Engineer: The target is a nonstructural protein from unclassified Microviridae, possibly just one domain of it: MKTWNVRDQTDTTLATTLARTYKEIEATYKHVRTAATIEDAEFYIDMVFRKKAFANDIEMEQIRRRINNGEEE

The starting antibody Fv, numbered sequentially along each chain, is: VH: EVQLVESGGGLVKPGGSLRLSCAASGFTFSDYWMSWVRQTPEKRLEWVATISDNLGRKYFPDSVQGRFTISRDNAKNSLYLQMNSLRAEDTAVYYCARLNFLGTRYAFDSWGQGTTVTVSS VL: DIVMTQTPLSLSVTPGQPASISCKSSQSGVDGDDISGLNWYLQKPGQSPQLLIYLISERFSGVPDRFSGSGSGTDFTLKISRVEAEDVGVYYCLQSEFLPFTFGGGTKVEIK

This is the structural model for those sequences.
């Protein structure tokens, strides 16, 4: 579990964290491709899945905020 | 509150074996990767082993590969380290540590108090 | 294996003064990417290590804001803006970018 909560972040922090997370997903795929053993590759593949889940949490919160802003209009 | 309590340390001769245990409480043990990290007499920290939360995948540095194995019993909230073919350089304080995925990387966010292993003639 | 080199090895600080600790990795990420899996730990006298900073600059829960982390590429820094007596101990960096995970050699911080 993470100590970082998407609901507590500013719109700017969500956007910058999301962009960084996508960059890190690409970097982690490089770790998979260059891993010395199958076990290490499995470690990095799991890390890719965890980073994608984190990115999805940010995206869902951004969508929630966009819907709420439209409803206030 | 997260608590990790190690046990099973002691004095052992080179070539011997020892099994360490870690009792966990205050969190859903099965949701977390768990690790052993040791601290040498020179106060260097060394990662020793990690076991995943699901399929029980195990990871080791070359220095202990083939000699140590890690296991967990999620029903008992317990982590284990089996150490075989012990060498003098394995002398250390062994910490049980919870490995958390914080943001996008792993960190050891909770540590036990350690159990001392001494490998000496 | 990635070697993490900490400097200085020890540091004596007057209470209330700043402190700065360096951690350098022996290599970058794949294809020259920046390392981001960089943690800082403090081991106070007689205690086990505790997490201070993860992801280079993110403070762990309960860590005072006088602790800050920074860096990019292979060069990382932990700063304490005003050292207090409770900050005494050995500071370690950890890279969790590559297996095996590797720690720096430690920096002992003392009050003079």
């Amino acid at each position: 579990m993470k100590t970082w909560n998407v609901r507590d972040q500013t719109d700017t922090t969500l956007a910058t964290t999301l962009a960084r997370t996508y960059k890190e997903i690409e970097a982690t795929y490089k770790h998979v491709r260059t891993a010395a053993t199958i076990e290490d590759a499995e470690f990095y593949i799991d890390m890719v899945f965890r980073k994608k889940a984190f990115a999805n949490d940010i995206e869902m919160e951004q969508i929630r905020r966009r819907i709420n802003n439209g409803e206030e209009e | 509150e997260v608590q990790l309590v190690e046990s099973g340390g002691g004095l052992v001769k080179p070539g011997g074996s020892l099994r360490l245990s870690c009792a966990a409480s205050g969190f859903t043990f099965s949701d977390y990767w768990m690790s052993w990290v040791r601290q040498t007499p020179e106060k260097r920290l060394e990662w020793v082993a990690t076991i995943s939360d699901n399929l029980g995948r195990k990871y080791f540095p070359d220095s202990v590969q083939g000699r140590f194995t890690i296991s967990r019993d999620n029903a008992k909230n317990s982590l284990y380290l089996q150490m075989n073919s012990l060498r003098a350089e394995d002398t250390a304080v062994y910490y049980c540590a919870r490995l958390n995925f914080l943001g996008t990387r792993y960190a050891f966010d909770s540590w036990g108090q350690g159990t001392t292993v001494t490998v000496s003639s | 294996d990635i070697v993490m080199t900490q400097t200085p090895l020890s540091l004596s600080v007057t209470p209330g003064q700043p402190a700065s600790i360096s951690c350098k990795s022996s290599q970058s990420g794949v294809d020259g990417d920046d390392i981001s899996g960089l943690n800082w730990y403090l081991q106070k006298p007689g205690q086990s290590p505790q997490l201070l900073i993860y992801l280079i600059s993110e403070r762990f829960s309960g860590v005072p804001d006088r602790f800050s982390g920074s860096g990019s590429g292979t060069d990382f820094t932990l700063k304490i803006s005003r050292v207090e007596a409770e900050d005494v101990g050995v500071y370690y960096c950890l890279q969790s970018e590559f297996l095996p995970f590797t720690f720096g050699g430690g920096t002992k911080v003392e009050i003079k």

Analyst: Nothing here is measured; every structure and every effect on binding is a model's prediction.

Engineer: With H: and L: marking the antibody's heavy and light chains, and target residues unprefixed, compare H:p.Tyr106Trp with the starting design. Which is predicted to bind more tightly?

Analyst: The variant, which becomes the baseline. In CDR-H3, the tyrosine lies against Phe43 and Met47 and hydrogen-bonds to Asp46 and Arg50. Tryptophan gives up those bonds and rests on Phe43 and Arg50. Its broader ring probably suits this patch better than a hydroxyl does.

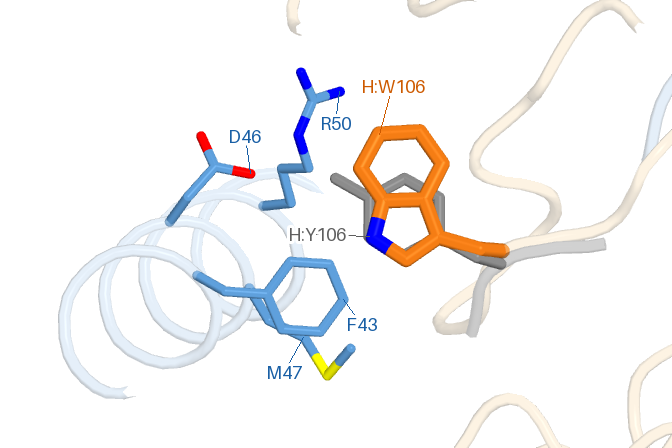
H:p.Tyr106Trp with target Phe43, Asp46, Met47 and Arg50, showing the old side chain in gray, the new in orange and the target in blue. Only one of the repeated predictions is pictured each time, with dashes for its possible hydrogen bonds; the description keeps to bonds found in a majority of the models.

Engineer: Say whether L:p.Phe98Ala raises predicted binding.

Analyst: It doesn't; binding is flat, so the baseline stands. The CDR-L3 phenylalanine leans on His31, whereas alanine only grazes His31 and Tyr44. The ring seems dispensable.

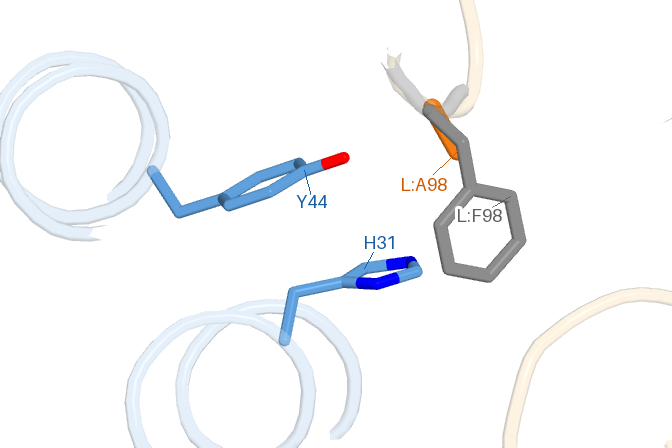
L:p.Phe98Ala with target His31 and Tyr44.

Engineer: Is H:p.Arg105Met expected to be deleterious?

Analyst: No, it is predicted to be advantageous, and it is carried forward. This CDR-H3 arginine forms a salt bridge with Glu24 but sits near the positive Lys51. Methionine still touches Glu24, and L:Ser36 now settles against that residue too. Relieving the repulsion plausibly outweighs losing the bridge.

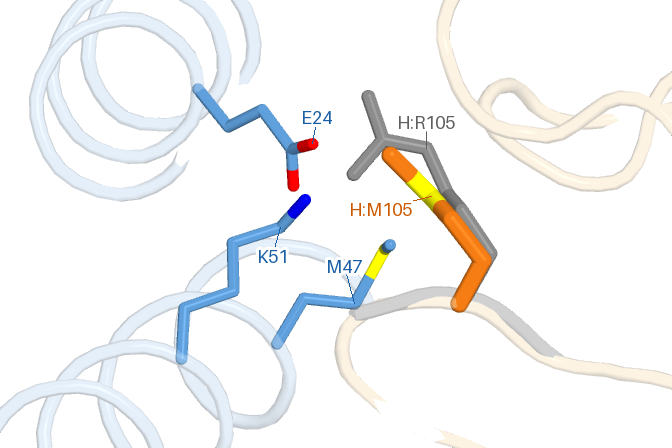
H:p.Arg105Met with target Glu24, Met47 and Lys51.

Engineer: Which is modelled as tighter, H:p.Tyr59Phe/H:p.Thr104Met/L:p.Asp33Asn or the baseline?

Analyst: The baseline, so these changes are dropped. H:Phe59 in CDR-H2 keeps the contacts with Glu39 and Phe43. H:Met104 in CDR-H3 reaches Arg20 and Thr21 but loses the hydrogen bonds to Glu24 and Lys51, while L:Asn33 in CDR-L1 forfeits the salt bridge to Lys30. Either polar loss could matter, but this design cannot separate them.

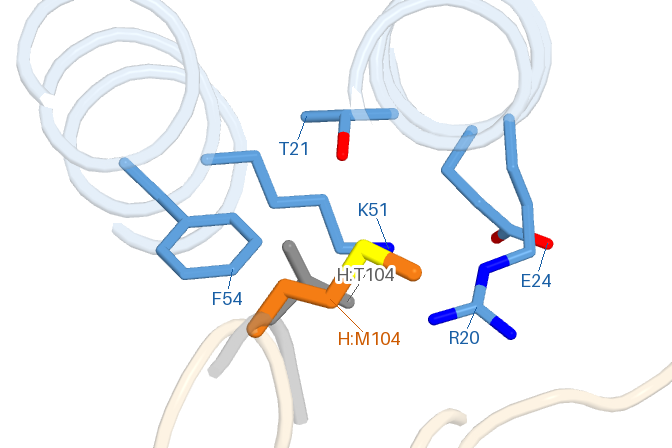
H:p.Thr104Met with target Arg20, Thr21, Glu24, Lys51 and Phe54.

Engineer: Does H:p.Arg57Ser raise computed binding?

Analyst: No, it stays level, and the arginine remains. In CDR-H2, a salt bridge with Glu42 becomes a hydrogen bond to the same residue, suggesting that the charge adds little here.

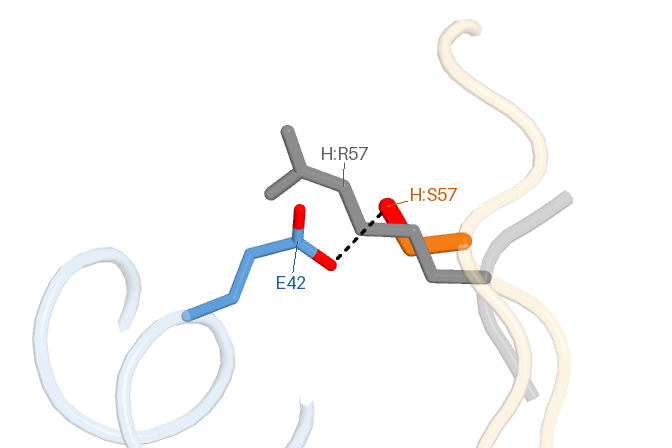
H:p.Arg57Ser with target Glu42.

Engineer: Is H:p.Asp53Ile deleterious?

Analyst: No, it is predicted to be neutral and is not kept. This CDR-H2 aspartate pairs with Arg50 in the starting design but only brushes it in the baseline. Isoleucine makes no lasting contact, so there is apparently little to lose or gain.

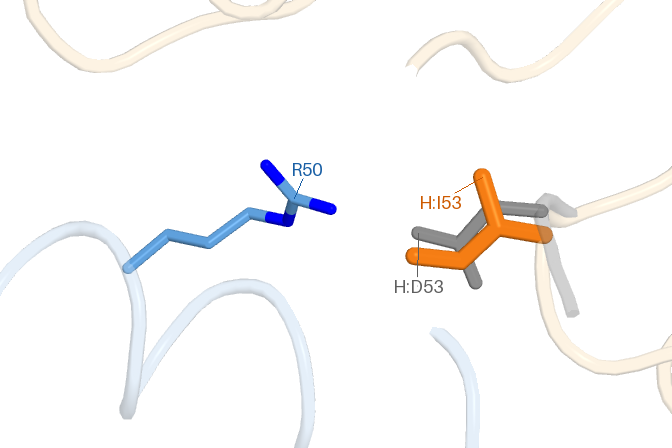
H:p.Asp53Ile with target Arg50.

Engineer: Compare L:p.Tyr54Thr with the baseline. Which do the predictions favor?

Analyst: Neither; they look equivalent, and the baseline holds. The framework tyrosine hydrogen-bonds to the backbone of Trp4, in the target's N-terminal loop. The shorter threonine loses touch with the target, so that bond probably carries little weight.

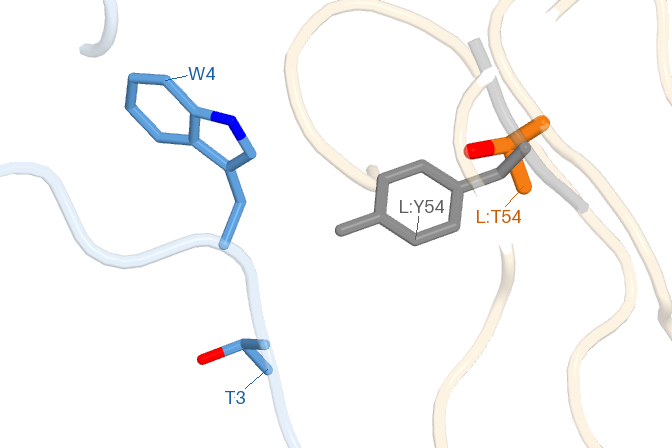
L:p.Tyr54Thr with target Thr3 and Trp4.

Engineer: Say whether H:p.Trp106Arg raises binding.

Analyst: It doesn't; it lowers predicted binding sharply, and the tryptophan stays. Its ring covers Phe43, Met47 and Arg50 in the baseline. Arginine instead pairs with Glu24, close to the repelling Lys51. The whole pose shifts, and H:Thr104 loses its hydrogen bonds. I infer that an aromatic ring here anchors the interface.

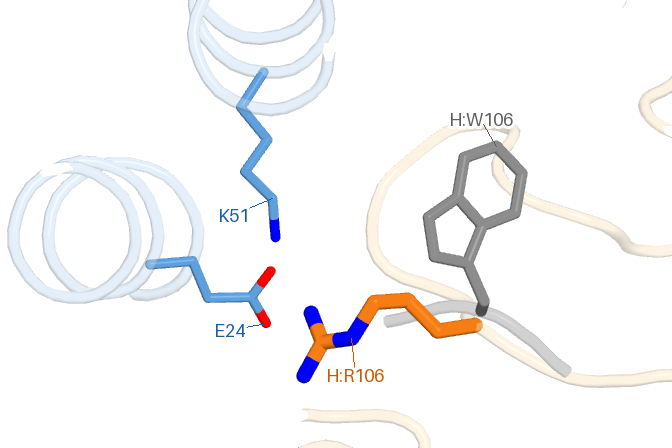
H:p.Trp106Arg with target Glu24 and Lys51, the old binder overlaid on the new pose.

Engineer: Is H:p.Gly103Arg/H:p.Thr104Ile/L:p.Ser36Thr deleterious?

Analyst: No, the set is computed to be neutral and is left aside. In CDR-H3, H:Arg103 reaches Trp4 and Phe54, where glycine only skims Phe54. H:Ile104 touches Glu24, Lys51 and Phe54 without threonine's hydrogen bonds, and L:Thr36 in CDR-L1 preserves serine's bond to Glu24. Gains and losses may cancel.

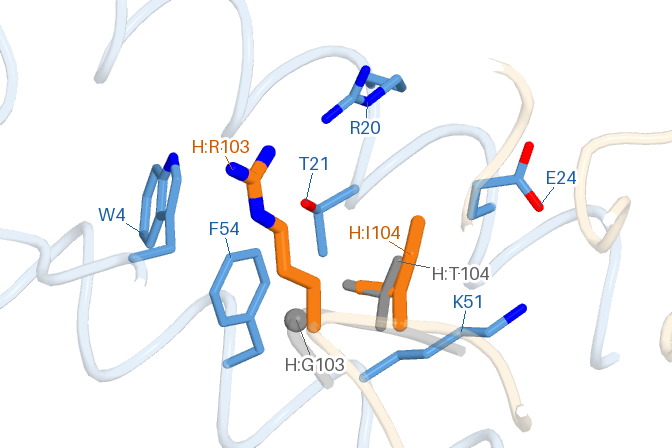
H:p.Gly103Arg/H:p.Thr104Ile with target Trp4, Arg20, Thr21, Glu24, Lys51 and Phe54.

Engineer: Which should bind more tightly, L:p.Leu99Ser or the baseline?

Analyst: They are predicted to be equivalent, so leucine stays. This CDR-L3 residue nestles against Asp40 and Phe43 and makes a backbone hydrogen bond to Tyr44. Serine keeps that bond and the Phe43 contact, and hydrogen-bonds to Asp40, apparently an even trade.

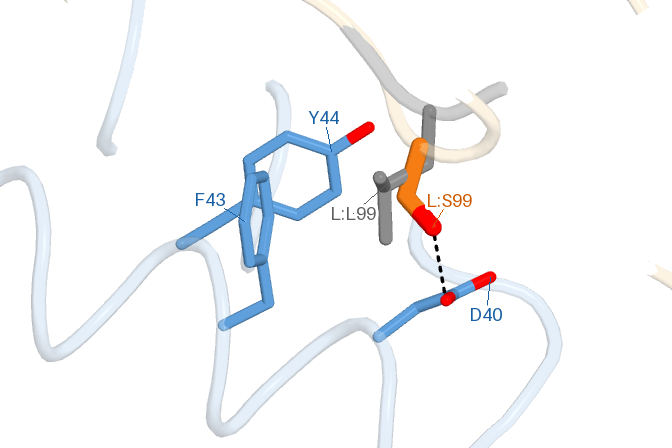
L:p.Leu99Ser with target Asp40, Phe43 and Tyr44.

Engineer: Does L:p.Val30Trp raise binding?

Analyst: No, the prediction is flat, and the baseline is unchanged. The CDR-L1 valine touches Lys30 and His31, but tryptophan keeps only Lys30. The extra bulk seems to find no useful surface.

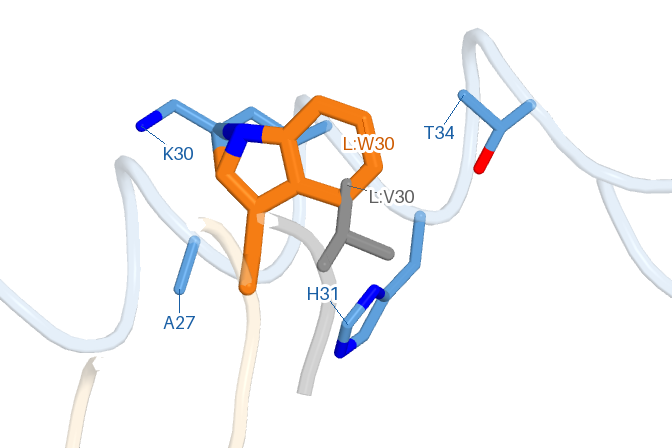
L:p.Val30Trp with target Ala27, Lys30, His31 and Thr34.

Engineer: Is L:p.Glu58Asp/L:p.Phe98Trp/L:p.Leu99Phe deleterious?

Analyst: No, it is modelled as neutral and is not adopted. The shorter L:Asp58 in CDR-L2 lets go of Trp4. L:Trp98 still meets His31, and L:Phe99 keeps leucine's contacts while also resting on Tyr44. The larger CDR-L3 rings fit, but the set brings no net benefit.

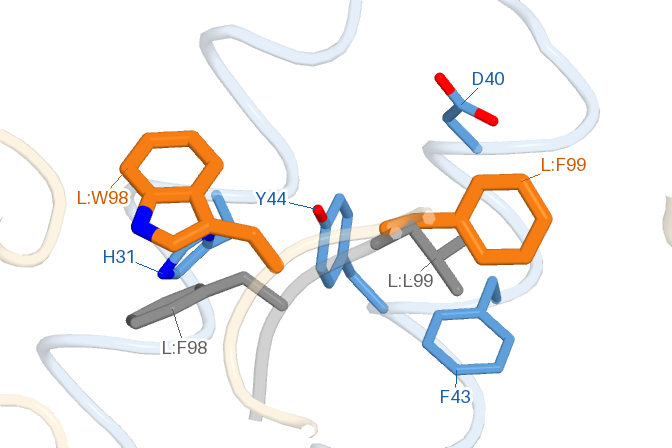
L:p.Phe98Trp/L:p.Leu99Phe with target His31, Asp40, Phe43 and Tyr44.

Engineer: Compare H:p.Asp31Asn/H:p.Met105Gly/L:p.Ser36Trp with the baseline. Which is predicted to be tighter?

Analyst: The variant, and it becomes the baseline. L:Trp36 trades serine's hydrogen bond to Glu24 for broad contact along the helix, over Arg20, Lys23, Glu24 and Ala27. H:Gly105 gives up methionine's contact with Glu24, and position 31 in CDR-H1 has no stable contact before or after. The ring may cover the nonpolar stems of those charged side chains while glycine makes room, but no change is isolated, so the credit belongs to the set.

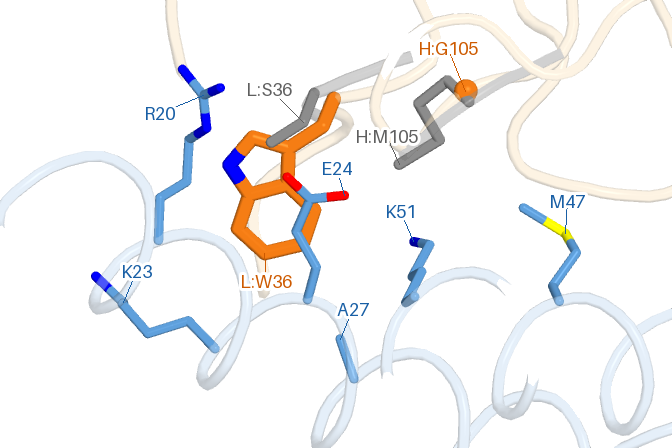
H:p.Met105Gly/L:p.Ser36Trp with target Arg20, Lys23, Glu24, Ala27, Met47 and Lys51.

Engineer: Say whether L:p.Glu97Lys raises binding.

Analyst: It doesn't; predicted binding falls, so glutamate stays. This CDR-L3 residue sits against His31, while lysine only skims His31, Phe43, Tyr44 and Met47. H:Trp106 also loses Met47, and H:Phe101 loses Lys51. A positive charge may be unwelcome near the target's lysines, and it seems to unsettle nearby packing.

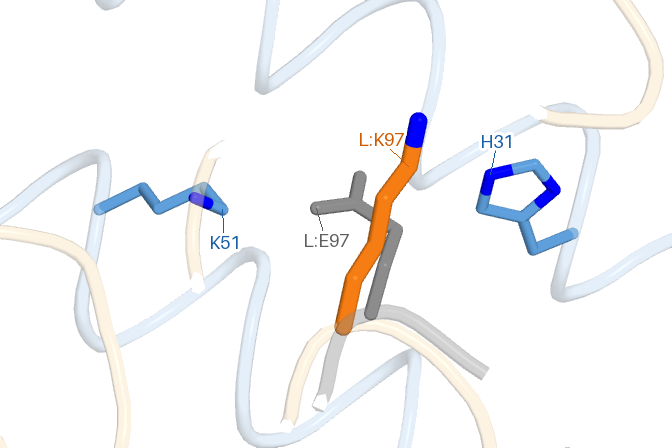
L:p.Glu97Lys with target His31 and Lys51.

Engineer: Is H:p.Arg57His deleterious?

Analyst: No, it is predicted to be neutral, and the baseline stands. Histidine loses the salt bridge and hardly reaches Glu42, though L:Glu97 gains a bridge to Lys51. Taken with the serine result, this suggests the Glu42 pairing is optional.

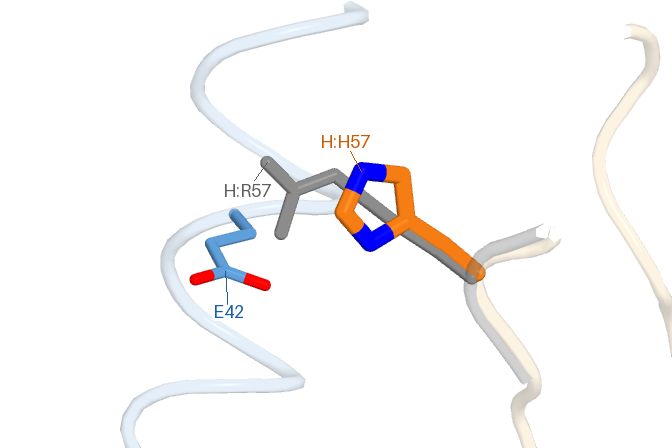
H:p.Arg57His with target Glu42.

Engineer: Which is computed to bind more tightly, H:p.Thr104Asp or the baseline?

Analyst: The baseline, which is retained. Threonine hydrogen-bonds to Glu24 and lies against Lys51 and Phe54. Aspartate keeps Phe54 and bonds to Thr21, but it puts a negative charge beside Glu24. Replacing a hydrogen bond with repulsion is the likely cost.

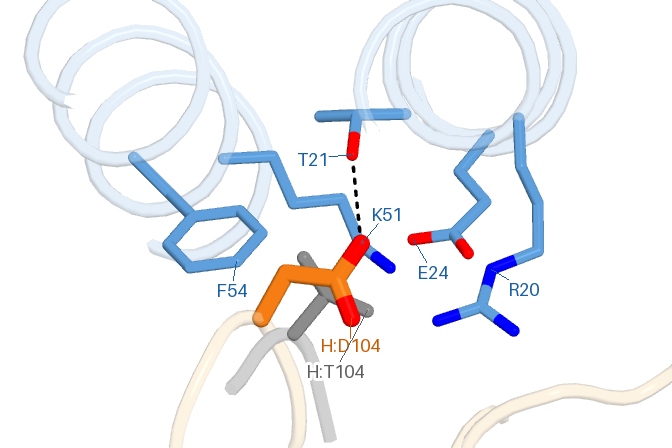
H:p.Thr104Asp with target Arg20, Thr21, Glu24, Lys51 and Phe54.

Engineer: Does H:p.Thr104Val raise binding?

Analyst: No, it lowers it in the prediction, so threonine stays. Valine has nearly the same shape and still meets Lys51 and Phe54, but it has no hydroxyl for Glu24. L:Trp36 also slips off Lys23 and Ala27. This points to the hydrogen bond mattering; the earlier isoleucine, in a neutral design, may have been offset by its companion changes.

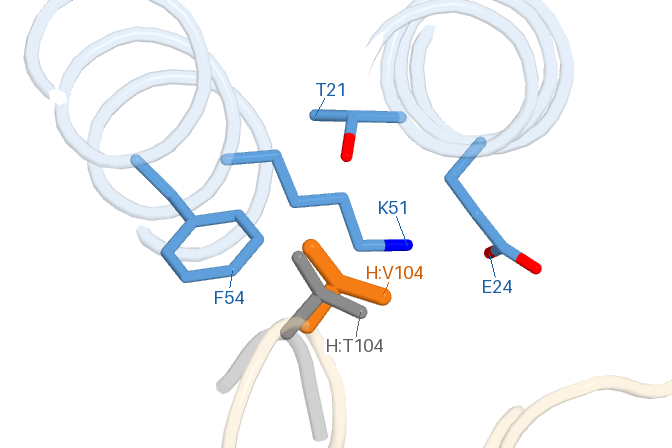
H:p.Thr104Val with target Thr21, Glu24, Lys51 and Phe54.

Engineer: Is L:p.Asp31Glu/L:p.Ser96Thr/L:p.Leu99Ser deleterious?

Analyst: No, it is expected to be neutral and is not carried forward. L:Glu31 in CDR-L1 keeps the salt bridge to Lys30 and adds one to Arg33. In CDR-L3, L:Thr96 only brushes Met47, as serine does, and L:Ser99 again hydrogen-bonds to Asp40. The contacts don't explain why the added bridge yields no net gain.

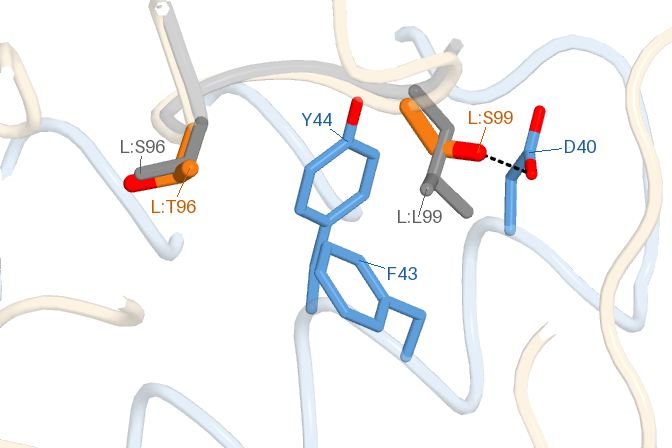
L:p.Ser96Thr/L:p.Leu99Ser with target Asp40, Phe43 and Tyr44.

Engineer: Which design is best overall?

Analyst: The one carrying H:p.Asp31Asn/H:p.Arg105Gly/H:p.Tyr106Trp/L:p.Ser36Trp. It is predicted to bind far better than the start, with a confidently modelled interface.

Its sequence is: VH: EVQLVESGGGLVKPGGSLRLSCAASGFTFSNYWMSWVRQTPEKRLEWVATISDNLGRKYFPDSVQGRFTISRDNAKNSLYLQMNSLRAEDTAVYYCARLNFLGTGWAFDSWGQGTTVTVSS VL: DIVMTQTPLSLSVTPGQPASISCKSSQSGVDGDDIWGLNWYLQKPGQSPQLLIYLISERFSGVPDRFSGSGSGTDFTLKISRVEAEDVGVYYCLQSEFLPFTFGGGTKVEIK

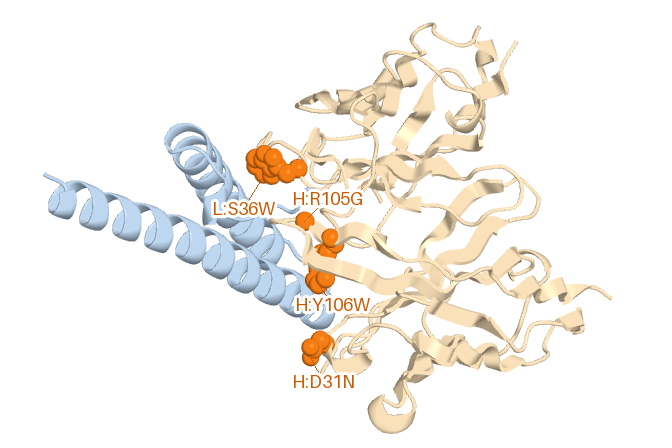
The whole final complex, with the target in pale blue, the binder in pale orange and side chains that differ from the start as orange spheres.

Engineer: What does this target want from a binder?

Analyst: The predictions favor aromatic cover on its helices. H:Trp106 over Phe43, Met47 and Arg50 appears central, flanked by H:Trp33, H:Tyr59 and H:Phe101, whose individual contributions are untested. They also favor L:Trp36 along Arg20 to Ala27, as part of a set that includes glycine at H:105.

Among polar contacts, they favor threonine at H:104, offering a hydroxyl to Glu24, and glutamate over lysine at L:97. L:Asp31 and L:Asp33 complement Lys30 in the best design, though neither is changed alone. H:53, H:57, L:30, L:54, L:98 and L:99 tolerate the replacements tried, without predicted gain.

The things to avoid are arginine at H:105 or H:106, where pairing with Glu24 brings it close to Lys51, lysine at L:97, and either an acid or a purely nonpolar stand-in for threonine at H:104.